# Editing an antibody against a small bacterial protein

The antibody Fv studied here covers a patch of an unannotated bacterial protein, where a methionine-bearing loop lies between an acidic stretch and short helices. Every structure and binding effect described comes from computation, not experiment.

Target: MKVVIDKERCMMAGECCYNHPWLFAFGEDDYPEVLVSELTTEQQRKEARQSIQVCPSGAISIIE

Starting heavy and light chains: VH: EVQLQQPGPVLVKPGASVRMSCKASGYTFTDYLMNWVKQSHGKSLEWIGIIGIKKGNTKYNQKFKGKATLTVDTSSSTAYMELNSLTSEDSAVYYCTRFAKRDGIARVIDYWGQGTSVTVSS VL: DVVLTQTPLSLPVNIGDQASISCKSTKSLSSGGYVVFFDWYLQKPGQSPQLLIYLVSKRFSGVPDRFSGSGSGTDFTLKISRVEAEDLGVYYCFQVWEGFTFGSGTKLEIK

Predicted structure:
Amino acid sequence: MKVVIDKERCMMAGECCYNHPWLFAFGEDDYPEVLVSELTTEQQRKEARQSIQVCPSGAISIIE
Amino acid sequence: EVQLQQPGPVLVKPGASVRMSCKASGYTFTDYLMNWVKQSHGKSLEWIGIIGIKKGNTKYNQKFKGKATLTVDTSSSTAYMELNSLTSEDSAVYYCTRFAKRDGIARVIDYWGQGTSVTVSS
Amino acid sequence: DVVLTQTPLSLPVNIGDQASISCKSTKSLSSGGYVVFFDWYLQKPGQSPQLLIYLVSKRFSGVPDRFSGSGSGTDFTLKISRVEAEDLGVYYCFQVWEGFTFGSGTKLEIK
């Protein structure tokens, strides 16, 4: 499982970075970047699925 | 001291373009983002867009796509906004605003320029 | 888009009064376990806006403790426990949750 950021939808405000700092941080281009390349535990997967709701623009998605 | 310096009032003709500056001082320009905000007739505030200083990445309010263009010049610590095809509805005060991290990584508008008043003669 | 509607539009007060300003959104701003990005600004006469409260309830540096913010979902409130002359001006709420938007404004003025 991987988390993906759609930079075309992202507003750069950082709601994901603030609410899920273990998974997201601002990168050098001022967009959030995903800190964990592979989600390997059930707890990580559960929290990653919850993170979709933190971005109302729909910029966060999951690739299974 | 954080300062965002904007030019004074401008009078422009309908159909023309205007480019206004926002010169930043008192902080490291490349560490922050810049928003632009329109204030119509001293009341209504509308967010126009944001520009990331490091790479020049922009996001616009849909209402201002095609109307406003945001750029930066990092060598002079200056942000710019250009408004094209001006009409009387574009007459307003335009602010540049700094978008800064607070309490870790929450971004908030913490400082505002004094605003540039644009009057489109009709 | 989210529309933020403030009430009242004008709030006449005497110095020393308590004041309360409401901001209501057309959509629920997520507050169920997530920190809501919701701010308050004051624009004093002849000045640009200035930040008062961010993250619903946190006072910005230098803002007196007579200012407090609260709310969740669709309803947010700014309170001033004892109004001073320097508090006069127009107050705006602001949200970044969905398409950066400002409230309609509330003018705090002397009776």

Residues are numbered sequentially along each chain, not by an antibody scheme. Each variant is built on the running best and compared with it.

## 1. Heavy K54S

Heavy K54, in CDR-H2, only grazes target E28 and D30. Replacing it with serine is predicted to be neutral, so the starting design stays. Serine hydrogen-bonds to D30 and the E28 backbone, perhaps just offsetting the loss of a positive charge near these acids.

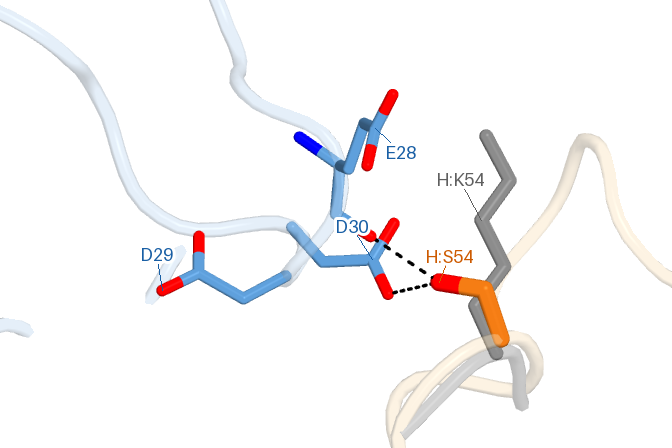
Heavy K54S beside target E28, D29 and D30, with the old side chain gray, the new one orange and the target's residues blue. The close-ups each come from a single predicted structure, whose polar contacts are dashed; a bond that most other predictions lack is treated as absent in the text.

## 2. Heavy I105S and light V96T

Heavy I105, in CDR-H3, rests against target C17, Y18 and F26, while light V96, in CDR-L3, brushes E15. Together, the edits are predicted to be strongly beneficial, and both enter the running best.

Serine hydrogen-bonds to the C17 and Y18 backbone, and threonine to E15. Heavy D103 also gains a bond to Y18. Each new hydroxyl plausibly satisfies polar atoms that a hydrocarbon could not, though neither edit can be credited alone.

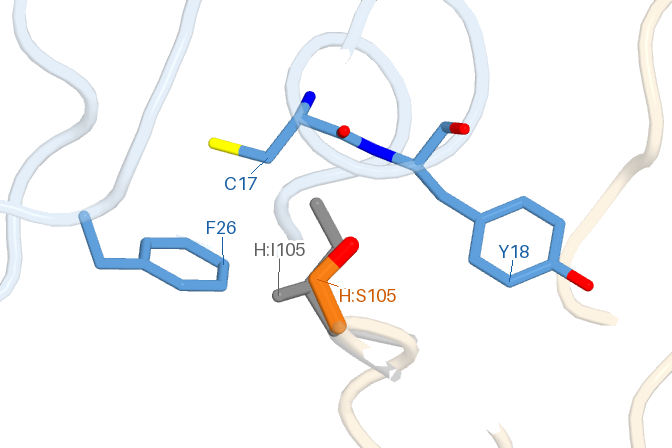
Heavy I105S with target C17, Y18 and F26.

## 3. Heavy L33Y and light V35S

Heavy L33, in CDR-H1, contacts target M12 and D30. Light V35, in CDR-L1, touches Y18 and bonds to N19 through its backbone. The pair is predicted to be deleterious and is dropped.

Serine keeps valine's contacts, while tyrosine adds F26 and a bond to the D30 backbone. However, heavy K101 leaves F26, heavy R107 loses the D30 backbone, and heavy D103 releases Y18. The ring may crowd CDR-H3, but the serine could also contribute.

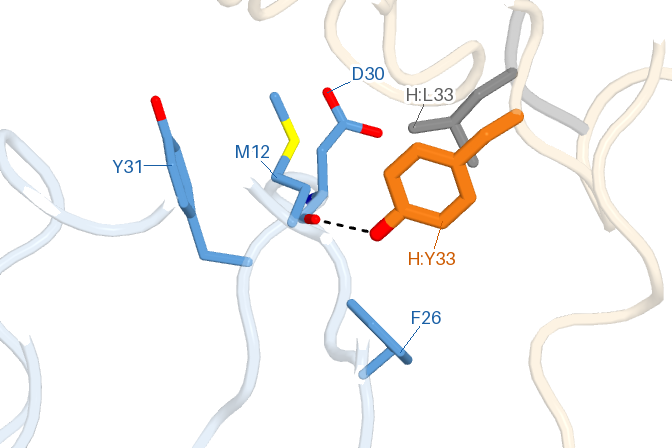
Heavy L33Y with target M12, F26, D30 and Y31.

## 4. Heavy R107Y

Heavy R107, in CDR-H3, bonds to the backbone of target M12 and D30, forms a salt bridge with D30 and touches F26. Tyrosine here is predicted to be strongly deleterious and is not kept. It lies against A13, G14 and F26 without making hydrogen bonds, suggesting that packing cannot replace arginine's polar contacts.

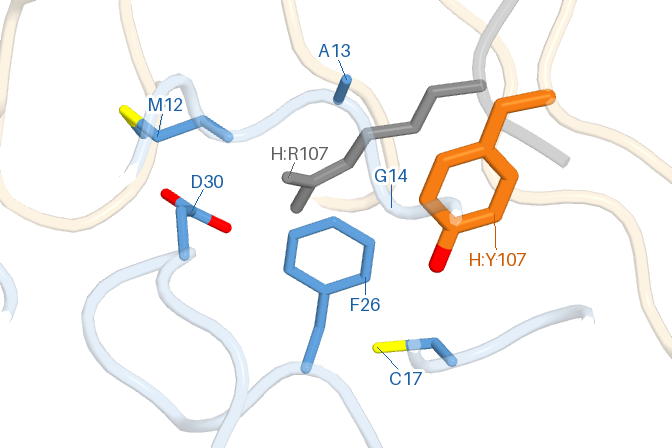
Heavy R107Y with target M12, A13, G14, C17, F26 and D30.

## 5. Light F100Y

Light F100, in CDR-L3, touches target A13. Adding a hydroxyl is predicted to be beneficial, and this variant becomes the running best. Tyrosine contacts both M11 and A13 and hydrogen-bonds to their backbone. Anchoring this loop apparently outweighs the loss of the salt bridge between heavy R107 and target D30.

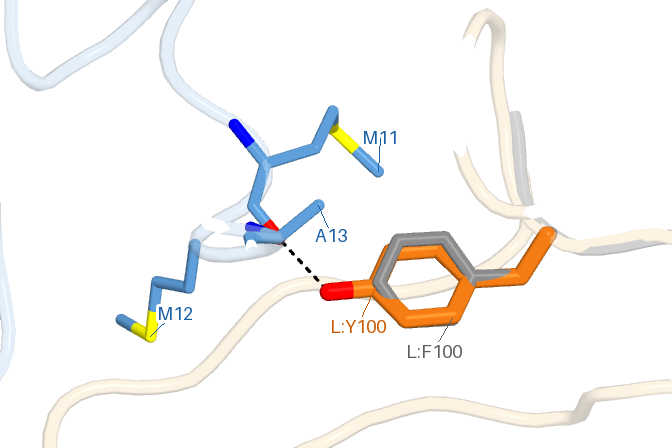
Light F100Y with target M11, M12 and A13.

## 6. Heavy L33R

In the running best, heavy L33 leans against target D30. The change to arginine is predicted to be strongly deleterious, so leucine stays.

Arginine forms a salt bridge with D30, bonds to its backbone and reaches F26. As in variant 3, heavy K101 loses F26 and heavy D103 loses Y18, and now heavy S105 also releases C17. A large residue here seems to disturb CDR-H3, even when its charge complements the target.

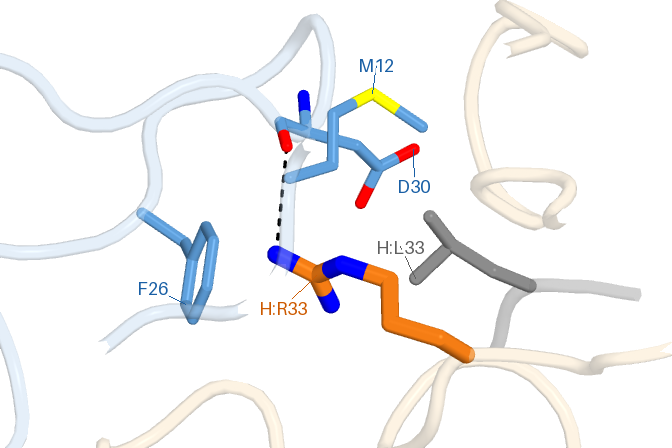
Heavy L33R with target M12, F26 and D30.

## 7. Light W97H

Light W97, in CDR-L3, covers target E15, V54 and P56 and bonds to E15 through its backbone. Histidine is predicted to be beneficial and is carried forward.

The smaller ring keeps E15 and P56 and bonds to E15 with its own side chain, a likely source of the gain. Light S31 takes over contact with V54, heavy I50 meets M12, and light Y34 trades its bonds to H20 and the Q50 backbone for one to the Q50 side chain.

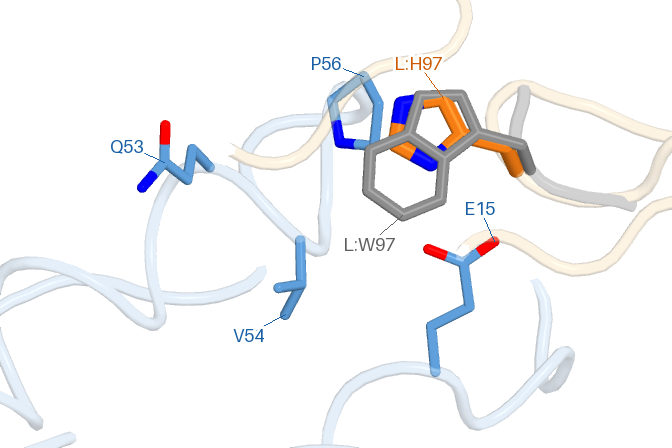
Light W97H with target E15, Q53, V54 and P56.

## 8. Light V36H

Light V36, in CDR-L1, makes only glancing contact with target E15. This edit is predicted to be deleterious and is discarded. Histidine finds no lasting partner, while heavy S105 and light Y34 lose their bonds to the target. The effect may be indirect, through loop shape, but the contacts do not show how.

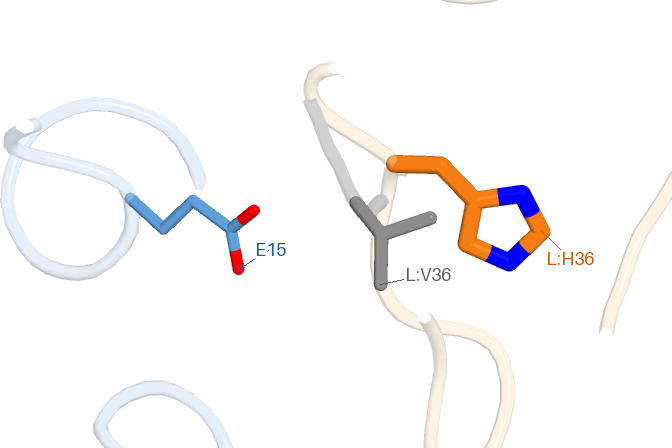
Light V36H near target E15.

## 9. Heavy K54Y and light H97K

Heavy K54 lies against target E28, and light H97 bonds to E15 and touches P56. Combined, these edits are predicted to be strongly deleterious, and neither is retained.

Tyrosine still touches E28, and lysine gains a salt bridge with E15 and a bond to the V54 backbone. Yet heavy D103 and S105 lose their bonds around target C17 and Y18. That loss may outweigh the new contacts, though the responsible edit is unclear.

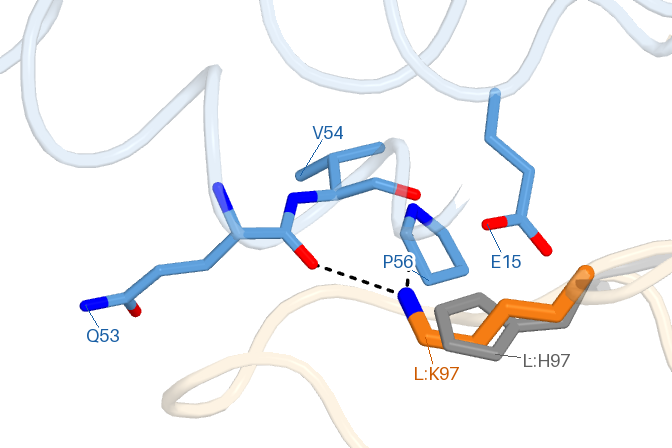
Light H97K with target E15, Q53, V54 and P56.

## 10. Light Y34Q

Light Y34, in CDR-L1, spans target N19, H20, Q50 and V54 and hydrogen-bonds to Q50. Glutamine is predicted to be deleterious, leaving the running best unchanged. It touches only N19, and heavy S105 loses its bonds too. A broad ring probably bridges these helices better than a flexible amide.

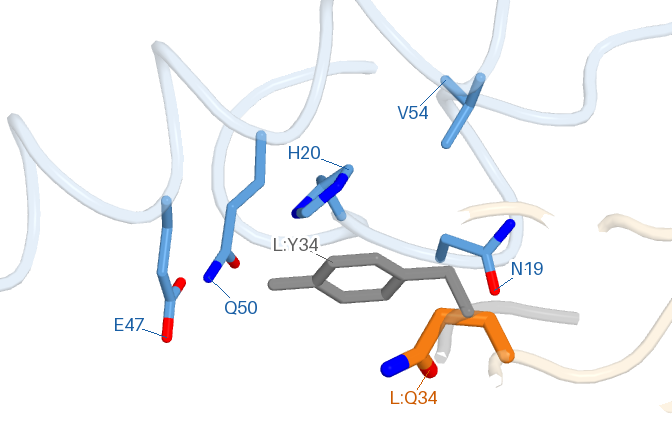
Light Y34Q with target N19, H20, E47, Q50 and V54.

## 11. Heavy R107N

Heavy R107 still holds the backbone of target M12 and D30 and touches F26. Asparagine is predicted to be deleterious, so arginine remains. The shorter side chain keeps F26 and bonds to the A13 backbone, while heavy D103 and S105 lose their bonds. Like tyrosine, it seems unable to link M12 and D30 as arginine does.

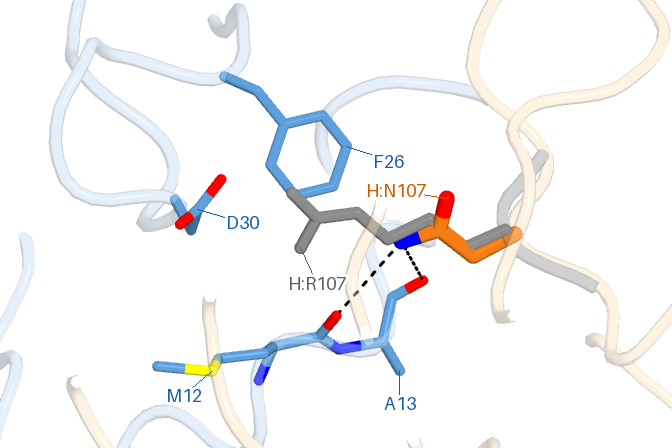
Heavy R107N with target M12, A13, F26 and D30.

## 12. Heavy S105A and light Y100W

Heavy S105 bonds to the backbone of target C17 and Y18, and light Y100 to that of M11 and A13. Changing both is predicted to be deleterious, and the variant is set aside. The replacements touch the same residues without those bonds. This fits a role for the hydroxyls, without separating their contributions.

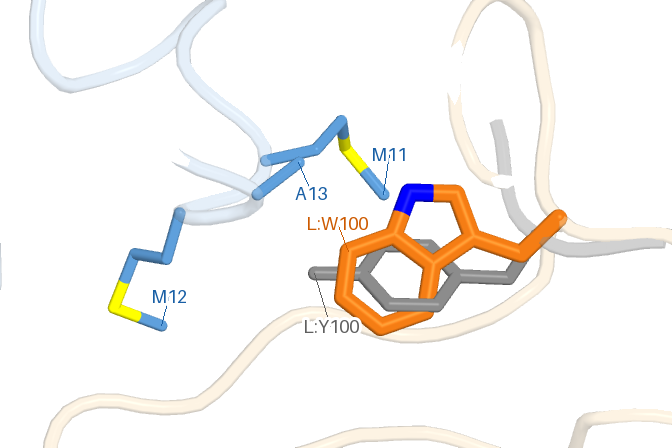
Light Y100W with target M11, M12 and A13.

## 13. Heavy G52H

Heavy G52, in CDR-H2, is just within reach of target D30. Adding a histidine side chain is predicted to be strongly deleterious, so glycine stays. Histidine contacts D29 and D30 and bonds to the D29 backbone, but heavy N57 loses D29 and Y31, and heavy I50 loses M12. There is probably too little room for a ring.

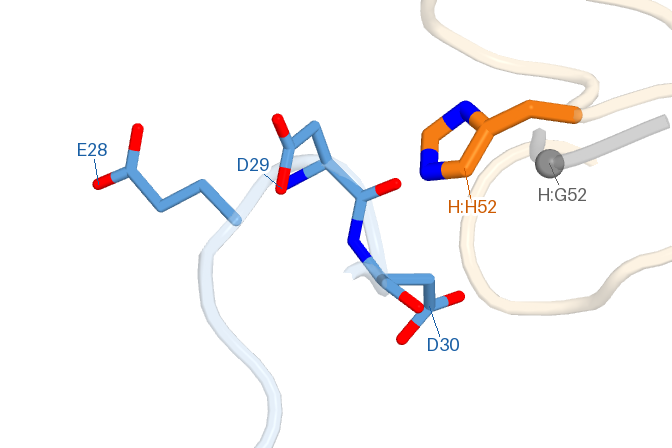
Heavy G52H with target E28, D29 and D30.

## 14. Heavy D103S and light F37L

Heavy D103, in CDR-H3, hydrogen-bonds to target Y18. Light F37, in CDR-L1, covers A13, G14, E15 and Y18. The combination is predicted to be strongly deleterious and is not adopted.

Serine scarcely reaches Y18, leucine gives up G14 and Y18, and heavy S105 loses its bonds. Both edits loosen the hold on Y18, a plausible shared cause.

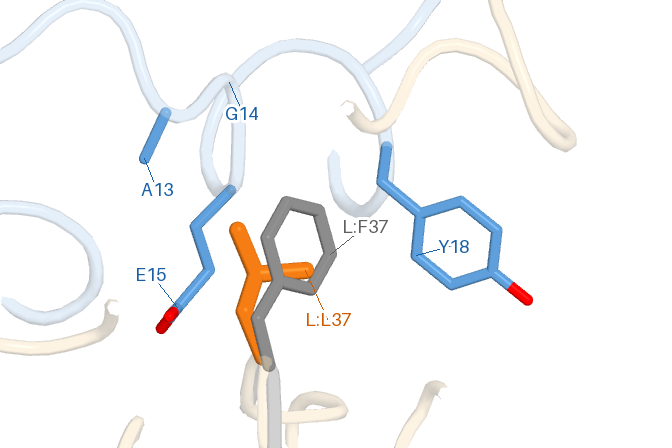
Light F37L with target A13, G14, E15 and Y18.

## 15. Light H97Y

Light H97 bonds to target E15 and contacts P56. Tyrosine is predicted to be deleterious, and histidine is kept. The larger ring reaches V54 and the Q53 backbone but, like tryptophan, bonds to E15 only through its main chain. Contacts that arrived with histidine disappear, suggesting that the compact ring fits better.

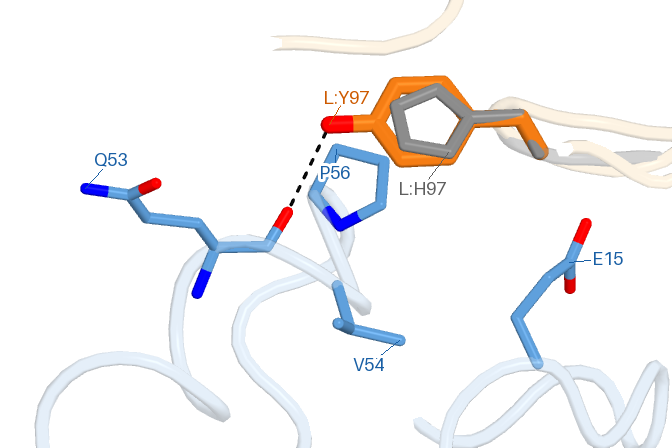
Light H97Y with target E15, Q53, V54 and P56.

## What this target wants

The overall best is variant 7, which carries heavy I105S and light V96T, W97H and F100Y. It is predicted to bind far better than the starting design, with a confidently modelled interface.

Final heavy and light chains: VH: EVQLQQPGPVLVKPGASVRMSCKASGYTFTDYLMNWVKQSHGKSLEWIGIIGIKKGNTKYNQKFKGKATLTVDTSSSTAYMELNSLTSEDSAVYYCTRFAKRDGSARVIDYWGQGTSVTVSS VL: DVVLTQTPLSLPVNIGDQASISCKSTKSLSSGGYVVFFDWYLQKPGQSPQLLIYLVSKRFSGVPDRFSGSGSGTDFTLKISRVEAEDLGVYYCFQTHEGYTFGSGTKLEIK

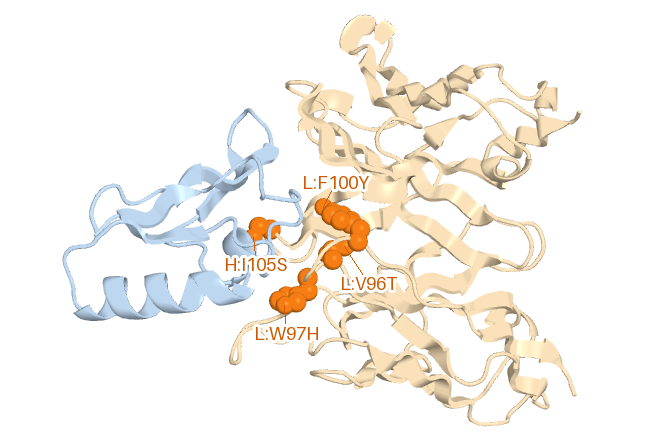
The whole final complex, with the target pale blue, the binder pale orange and side chains that differ from the start as orange spheres.

The predictions favor side chains that hydrogen-bond to the target's exposed backbone: tyrosine at light 100 for M11 and A13, arginine at heavy 107 for M12 and D30, and serine at heavy 105 for C17 and Y18. Heavy K59 and N57 make similar contacts but were never varied. Near target E15, histidine is favored at light 97, and tyrosine at light 34 spans the neighboring helices. Support for heavy S105 and D103 and light T96 and F37 comes only from paired edits.

The predictions disfavor extra bulk at heavy 33, heavy 52 and light 36, and larger rings at light 97. A new salt bridge to this acidic surface is not enough by itself: the favored designs also preserve the network around target C17 and Y18.